The target is a DUF4873 domain-containing protein from Pseudonocardia.

Target sequence (possibly a single domain): MDEDDYAGPATVEVAGRELAVWARMVAVFEPTDGQTHWSGRLNSDHTLHELLDGSSTEITLRTTDGRATGKIGDPDPWGRYRVTGTGHPPFPPAPFPPAPVPLS

Starting nanobody binder, numbered sequentially along the chain: QVQLQESGGGLVQPGGSLRLSCAASGSIFSSNAMGWYRQAPGKQRELVAAINTNGYTTYADSVKGRFTISRDNAKNTVYLQMNSLKPEDTAVYYCTAVNLRTDRQYWGQGTQVTVSS

A model of the two together, with the target as the first chain:
Amino acid sequence: MDEDDYAGPATVEVAGRELAVWARMVAVFEPTDGQTHWSGRLNSDHTLHELLDGSSTEITLRTTDGRATGKIGDPDPWGRYRVTGTGHPPFPPAPFPPAPVPLS
Amino acid sequence: QVQLQESGGGLVQPGGSLRLSCAASGSIFSSNAMGWYRQAPGKQRELVAAINTNGYTTYADSVKGRFTISRDNAKNTVYLQMNSLKPEDTAVYYCTAVNLRTDRQYWGQGTQVTVSS
């Protein structure tokens, strides 16, 4: 089930600049490397590519509940940027899903 | 009820031009990226062009330099100007809108473009 663990406002910090974005993100613990991996998509009223050098992909992503360093990728056809990181995500994990309805 | 309405399709000779229009409701237009996909018989639907609310544009390699997407905020309309048309551009062209916060996607009914001598 591909549900977002976080959907809401965030701030991208790169090259001494800040840009407000709307972020949709998930985090997954990966047993094979023992690390949490997080990823998401960022949308902004301003184009992020004007802030990026093209050779540097490191950013800091911040929400009210945390911050983390990640890497930003090329935009999709709608101008949304993919972001990925390893370790503690910049958001709290989603609550556990509701208990399943018992099958009869 | 139609949320996206395409127009401007038709028959055109190679080298000719057409302008497609897609009228959207104001709420769809103001909160969504807009774009065009096309589908030729027996082929997968492919992105042609897209334009974000912030002005970011994307074009398929096969149409770069020939097609231009634009949006008219006063008319809640997105346009696809298609120049130097080729027979391989023949397809049904679909307008689409994508809400960038929710990923909800809307599709128009499609308009036929036929490029033939």
């Amino acid at each position: 089930m591909d549900e977002d663990d976080y959907a809401g406002p965030a701030t991208v910090e790169v090259a001494g600049r800040e840009l407000a974005v709307w972020a949709r993100m998930v985090a997954v613990f990966e047993p094979t490397d023992g690390q949490t991996h997080w990823s998401g998509r960022l949308n902004s009223d301003h184009t992020l590519h004007e802030l990026l050098d093209g050779s540097s992909t490191e950013i800091t992503l911040r929400t009210t509940d945390g911050r983390a360093t990640g890497k930003i990728g090329d935009p999709d056809p709608w101008g949304r940027y993919r972001v990925t990181g390893t370790g503690h995500p910049p958001f709290p994990p989603a609550p556990f899903p509701p208990a399943p309805v018992p099958l009869s | 009820q139609v949320q996206l309405q395409e127009s401007g399709g038709g028959l055109v000779q190679p080298g000719g031009s057409l302008r497609l229009s897609c009228a959207a409701s104001g709420s769809i237009f103001s909160s969504n990226a807009m774009g065009w996909y096309r589908q030729a018989p027996g082929k997968q639907r492919e992105l042609v062009a897209a334009i974000n609310t912030n002005g970011y544009t994307t074009y398929a390699d096969s149409v770069k330099g020939r097609f231009t997407i634009s949006r008219d905020n006063a008319k809640n309309t997105v346009y696809l100007q298609m120049n130097s048309l080729k027979p391989e551009d023949t397809a049904v062209y679909y307008c689409t809108a994508v809400n960038l916060r929710t990923d909800r996607q809307y599709w128009g009914q499609g308009t036929q473009v036929t490029v033939s001598s």

All structures and binding effects described here come from computation, and none has been measured.

The first variant changes binder arginine 101 to serine in CDR3, where the arginine lies against target Trp22. Predicted affinity is lower than for the starting design, which remains the current lead. No reliable binding mode emerges; serine is probably too short to cover the indole ring.

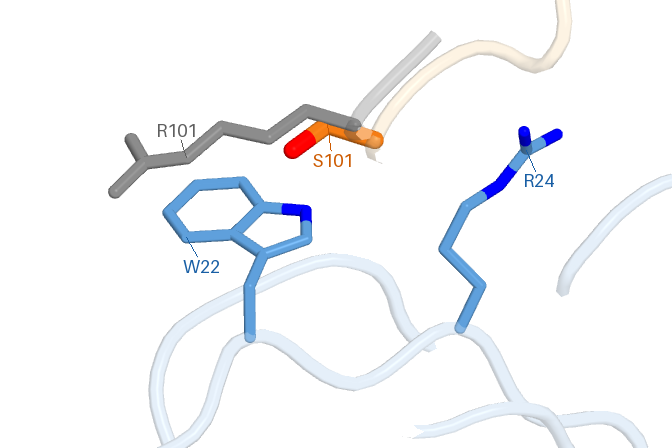
Arginine 101 to serine, overlaid on the lead's pose near target Trp22 and Arg24, with the old side chain gray, the new one orange and target residues blue. In every panel, a dashed line is a polar contact in that particular model; the text goes by what most predictions agree on, which may be fewer bonds.

The next variant combines leucine 100 to phenylalanine with arginine 101 to proline. The leucine contacts target Asn43, Trp78 and Arg80, and the arginine contacts Trp22. The pair ranks worse and is dropped. Its placement is uncertain, and either a bulkier ring or a proline-constrained CDR3 could be responsible.

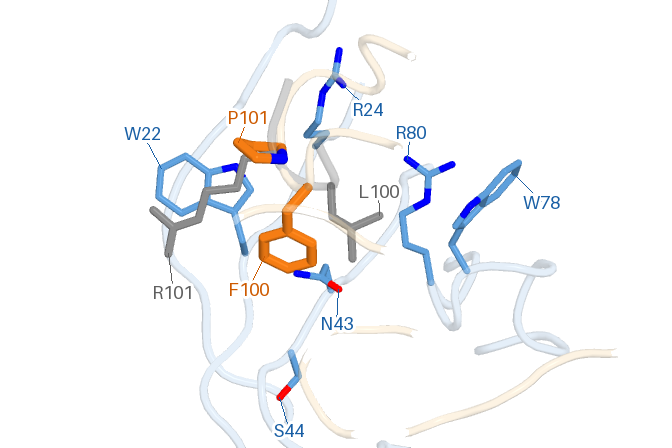
Leucine 100 to phenylalanine and arginine 101 to proline, overlaid on the lead's pose near target Trp22, Asn43, Trp78 and Arg80.

Threonine 102 to glutamate alters a CDR3 residue whose backbone hydrogen-bonds to target Arg24. The predicted effect is negative, and threonine stays. The complex is poorly defined, so the cause is unclear, but an acid near an arginine is evidently no guarantee of a useful salt bridge.

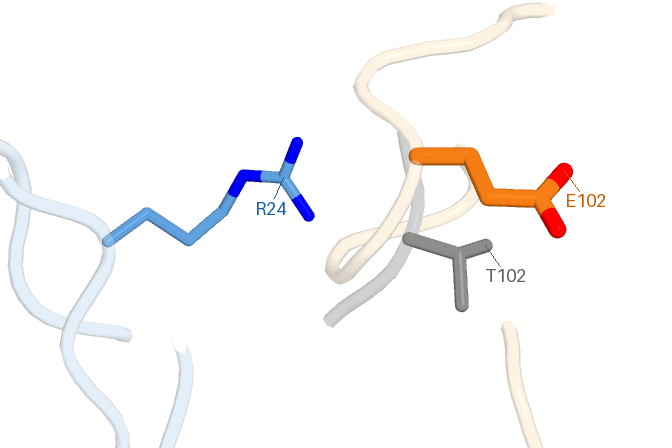
Threonine 102 to glutamate, with target Arg24.

Tyrosine 56 to aspartate is paired with leucine 100 to asparagine. The CDR2 tyrosine rests on target His49, Pro75 and Gly79, while the leucine meets Asn43, Trp78 and Arg80. Predicted affinity decreases, leaving the lead unchanged. No dependable pose is found, perhaps because both substitutions trade nonpolar surface for polar groups that are costly to bury.

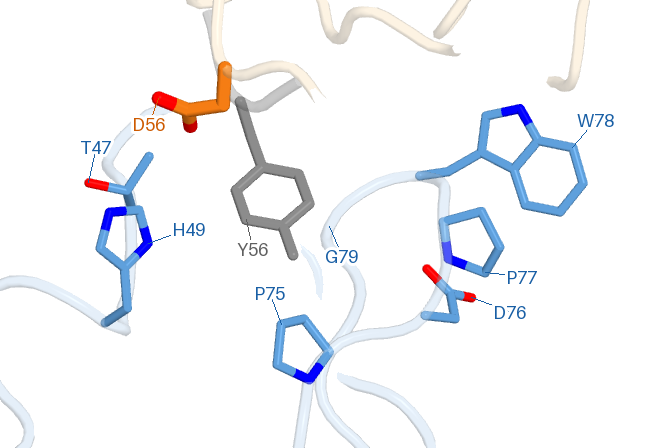
Tyrosine 56 to aspartate, overlaid on the lead's pose near target His49, Pro75 and Gly79.

Threonine 102 to serine returns to the residue whose backbone bonds to target Arg24. Predicted affinity is essentially unchanged, and the lead is kept. Serine only grazes Arg24, suggesting that neither the threonine methyl group nor that hydrogen bond contributes much.

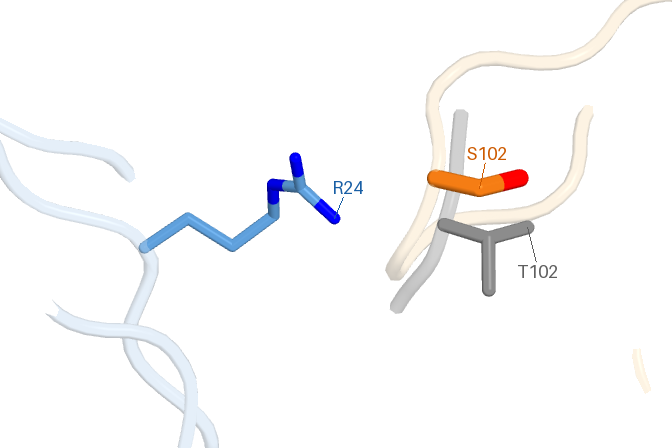
Threonine 102 to serine, with target Arg24.

Threonine 58 to tryptophan in CDR2 accompanies valine 98 to leucine in CDR3. The threonine touches target Pro77 and hydrogen-bonds to its backbone; the valine contacts target Trp78. This variant ranks better and becomes the current lead. Trp58 lies against Pro77 without the hydrogen bond, and Leu98 maintains contact with Trp78. Binder Tyr56 gains contact with Trp78 and a bond to the target Asp76 backbone, while binder Tyr37 loses Trp78. Larger nonpolar side chains plausibly enclose this target loop more fully, although their separate contributions are unresolved.

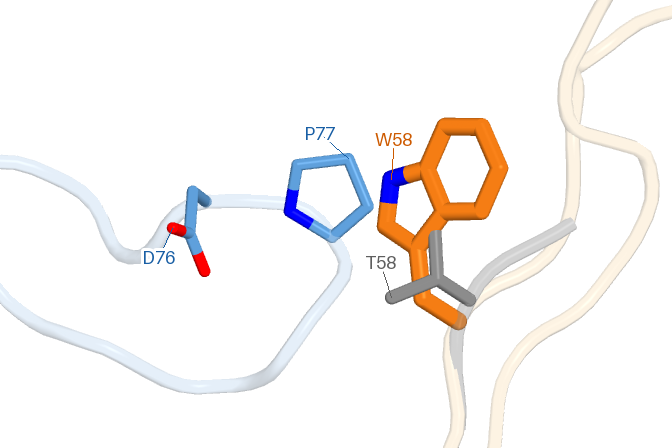
Threonine 58 to tryptophan, with target Asp76 and Pro77.

Methionine 34 to serine is tested with aspartate 103 to glutamine. The CDR1 methionine hardly reaches target Trp78, whereas the CDR3 aspartate forms salt bridges with target Arg24 and Arg80. Predicted affinity is much lower, and both are discarded. The binder cannot be placed reliably. Losing the charge is a likely cause, but position 34 usually faces a nanobody's core, which serine could also weaken.

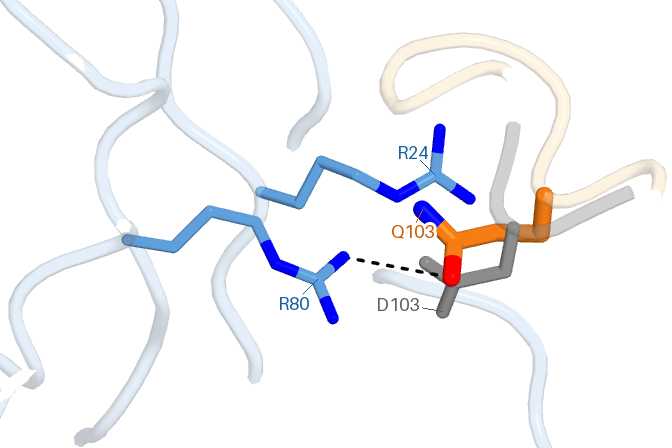
Aspartate 103 to glutamine, with target Arg24 and Arg80.

Another variant joins leucine 100 to lysine with threonine 102 to phenylalanine. In the current lead, the leucine contacts target Asn43 and Arg80, and the threonine just brushes Arg24. The combination is expected to reduce affinity sharply and is not retained. With no settled pose, repulsion between the lysine and target Arg80 and crowding by the phenylalanine both remain possible.

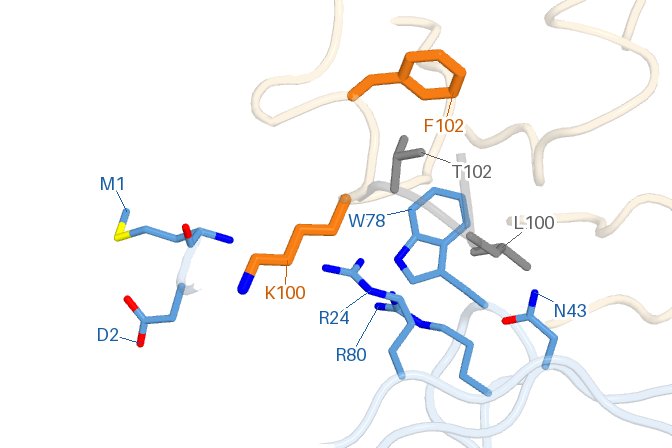
Leucine 100 to lysine and threonine 102 to phenylalanine, overlaid on the lead's pose near target Arg24, Asn43 and Arg80.

Alanine 50 to tyrosine enlarges a CDR2 residue that sits against target Trp78. It ranks far worse, so alanine remains. The model yields no convincing complex, probably because the tyrosine occupies space that the target indole needs.

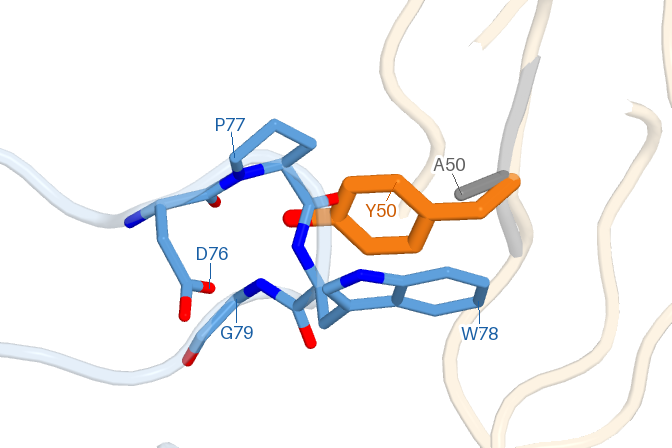
Alanine 50 to tyrosine, overlaid on the lead's pose near target Pro77 and Trp78.

Asparagine 32 to serine changes a CDR1 residue with no persistent target contact. Predicted affinity increases, and this variant takes over as the current lead. Serine makes no lasting contact either. Elsewhere, binder Tyr37 regains target Trp78 and the binder Thr102 backbone bonds to target Arg24 again, while binder Tyr56 loses its Asp76 bond and Trp78 contact. The effect may be indirect, through loop shape; the contacts do not clearly explain it.

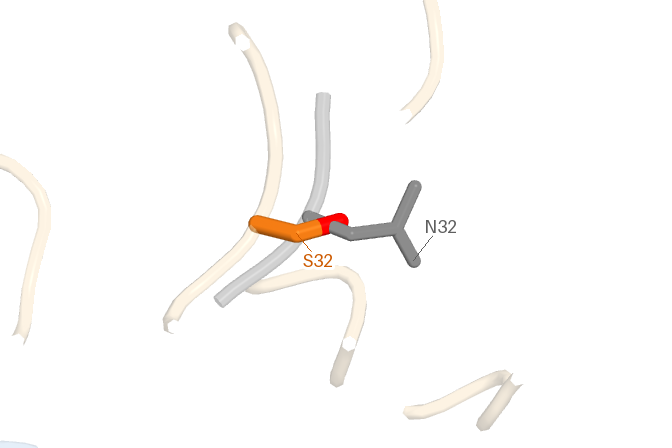
Asparagine 32 to serine, with no target residue close enough to be drawn.

Glycine 35 to arginine is combined with arginine 101 to serine. The glycine lies at the edge of contact with target Trp78, and the arginine covers target Trp22. The predicted effect is strongly negative, and the lead stands. The binding mode is unresolved. Ser101 was already unfavorable alone, and a long, charged side chain at 35 may additionally obstruct Trp78.

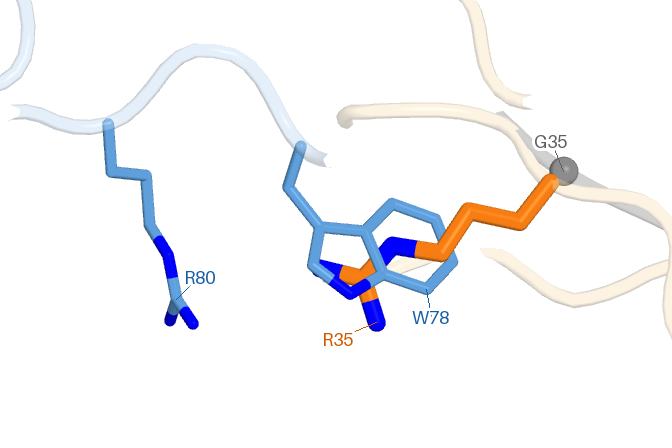
Glycine 35 to arginine, overlaid on the lead's pose near target Trp78 and Arg80.

Tryptophan 58 to serine removes the ring resting on target Pro77. Predicted affinity is lower, so tryptophan is retained. Serine touches Pro77 and hydrogen-bonds to its backbone, as the original threonine did, while binder Thr102 loses its bond to target Arg24. A broad aromatic face appears to be worth more against this proline than a hydrogen bond.

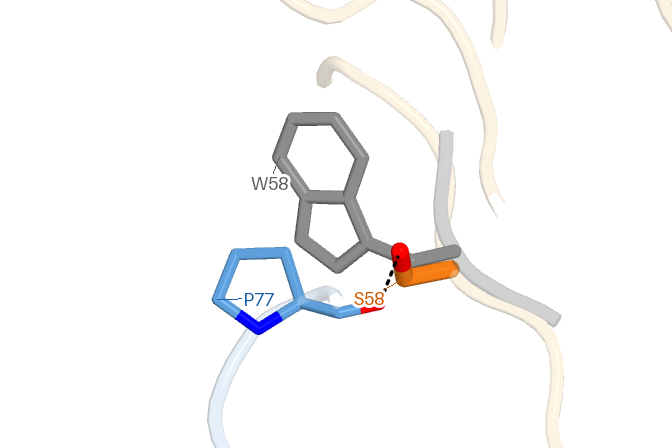
Tryptophan 58 to serine, with target Pro77.

Asparagine 52 to isoleucine replaces a CDR2 residue that hydrogen-bonds to the target Trp78 backbone and touches Gly79. Predicted affinity decreases greatly, and the substitution is rejected. Isoleucine contacts Trp78 but cannot supply the bond. Binder Asn54 gains a bond to the target Asp45 backbone, while binder Tyr37 and Tyr56 lose target Trp78 and Pro75, respectively. The asparagine amide probably helps hold the target loop in register.

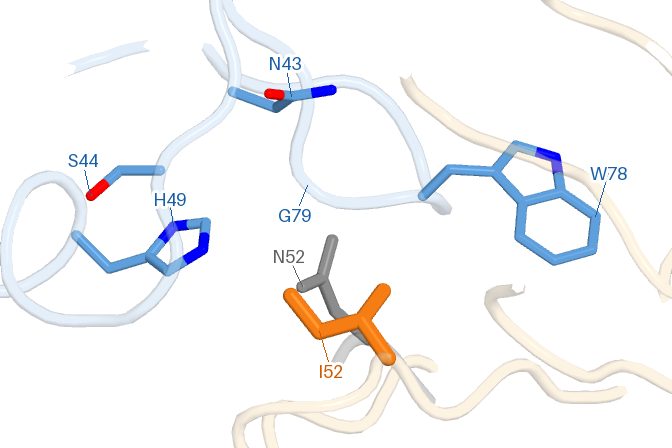
Asparagine 52 to isoleucine, with target Asn43, Ser44, His49, Trp78 and Gly79.

Threonine 96 to arginine comes with leucine 100 to phenylalanine, both in CDR3. The threonine contacts target Trp78, and the leucine contacts Asn43 and Arg80. The variant ranks much worse and is set aside. No trustworthy pose results; either larger side chain could crowd the region around target Trp78 and Arg80.

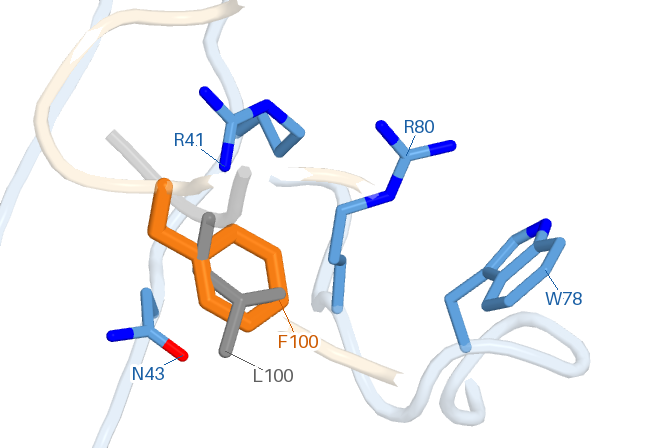
Leucine 100 to phenylalanine, overlaid on the lead's pose near target Arg41, Asn43, Trp78 and Arg80.

Asparagine 52 to serine is paired with aspartate 103 to leucine. The asparagine bonds to the target Trp78 backbone, and the aspartate forms salt bridges with target Arg24, Arg41 and Arg80. A large reduction in affinity is expected, and neither is carried forward. The docking is uncertain. Serine may fall short of the backbone, and leucine leaves the arginines without a countercharge.

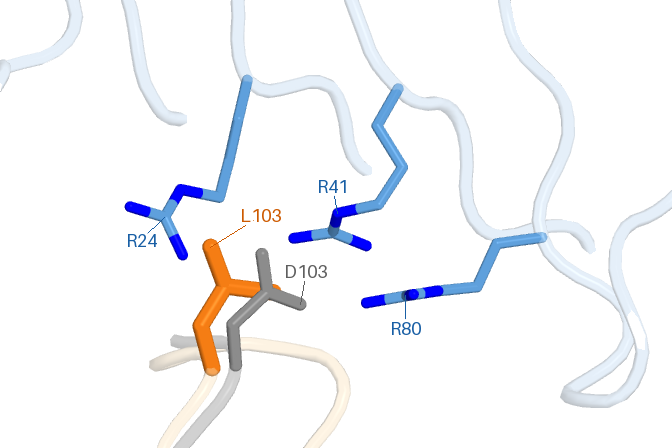
Aspartate 103 to leucine, overlaid on the lead's pose near target Arg24, Arg41 and Arg80.

Methionine 34 to leucine is tested with aspartate 103 to glutamate. The methionine makes only marginal contact with target Trp78, while the aspartate pairs with target Arg24, Arg41 and Arg80. Predicted affinity is higher, making this the current lead. Leu34 remains peripheral. Glu103 preserves the salt bridges and also lies along Arg24 and Arg41, although it approaches the like-charged target Asp4 and binder Thr102 loses its Arg24 bond. The longer acid may fit the arginine cluster better, but Leu34 could also contribute through the binder's core.

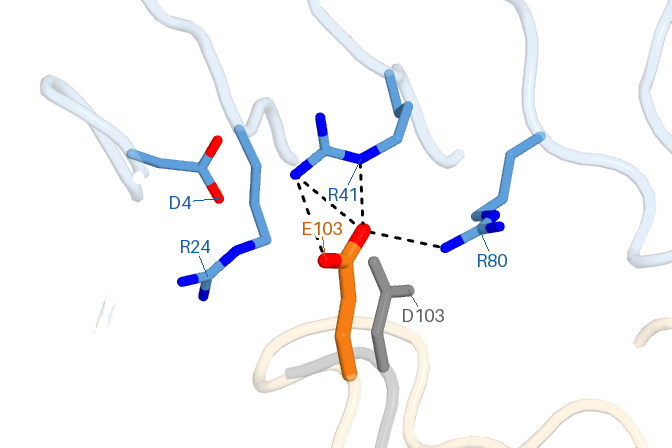
Aspartate 103 to glutamate, with target Asp4, Arg24, Arg41 and Arg80.

Alanine 50 to arginine accompanies tyrosine 56 to phenylalanine. The alanine adjoins target Trp78, and the tyrosine lies on His49, Pro75 and Gly79. The predicted effect is markedly negative, so the lead is unchanged. The complex is not reliably modelled. Arginine may crowd Trp78, as proposed for tyrosine at 50, though loss of the Tyr56 hydroxyl cannot be excluded.

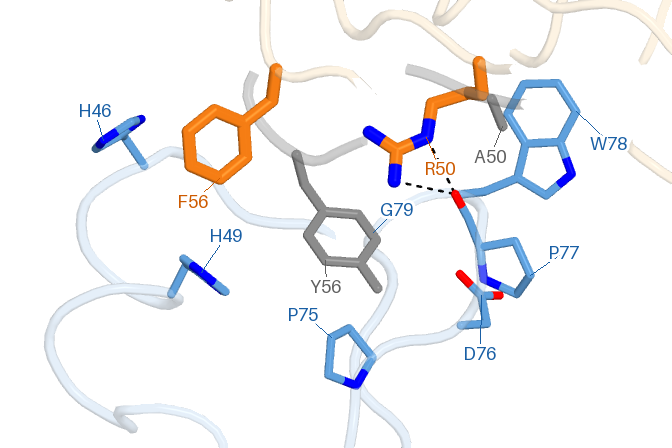
Tyrosine 56 to phenylalanine and alanine 50 to arginine, with target His49, Pro75, Trp78 and Gly79.

Alanine 33 to valine adds branching to a CDR1 residue in contact with target Trp78. Predicted affinity is far lower, and alanine is kept. No clear pose is obtained, suggesting that even modest extra bulk is poorly accommodated here.

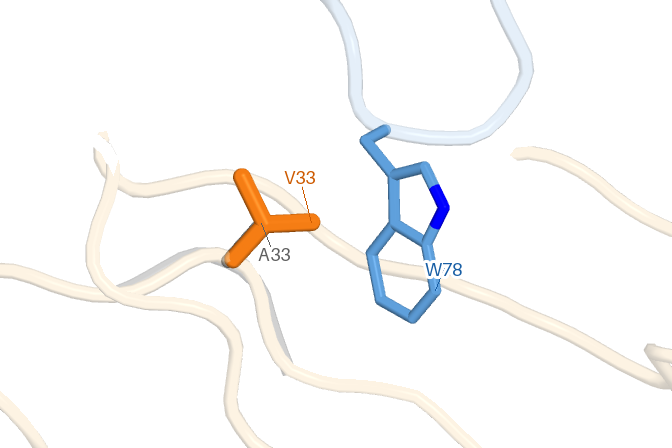
Alanine 33 to valine, overlaid on the lead's pose near target Trp78.

The best design overall carries asparagine 32 to serine, methionine 34 to leucine, threonine 58 to tryptophan, valine 98 to leucine and aspartate 103 to glutamate. It ranks far better than the starting design, and its interface is predicted with confidence.

Final sequence: QVQLQESGGGLVQPGGSLRLSCAASGSIFSSSALGWYRQAPGKQRELVAAINTNGYTWYADSVKGRFTISRDNAKNTVYLQMNSLKPEDTAVYYCTALNLRTERQYWGQGTQVTVSS

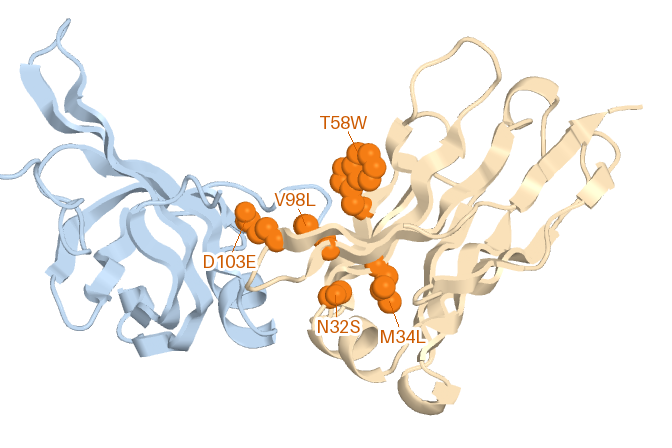
The final complex, with the target pale blue, the binder pale orange and side chains that differ from the start as orange spheres.

The predictions favor a binder that encloses the target loop bearing Pro77 and Trp78. Binder Ala33, Tyr37, Leu47, Ala50, Thr96 and Leu98 surround the indole, with small side chains preferred at 33 and 50. An aromatic ring at 58 suits target Pro77, and the Asn52 amide suits the Trp78 backbone. Binder Tyr56 covers target His49, Pro75 and Gly79, while binder Asn54 bonds to the target Ser44 backbone.

In CDR3, the predictions favor an acid at 103 facing target Arg24, Arg41 and Arg80, and a long arginine at 101 against target Trp22. Leucine at 100 and a small residue at 102 appear suitable, although position 100 was only varied in pairs. The changes to avoid are added bulk at 33 or 50, a small side chain at 58 or 101, loss of the amide at 52 and, judging from paired substitutions, loss of the negative charge at 103.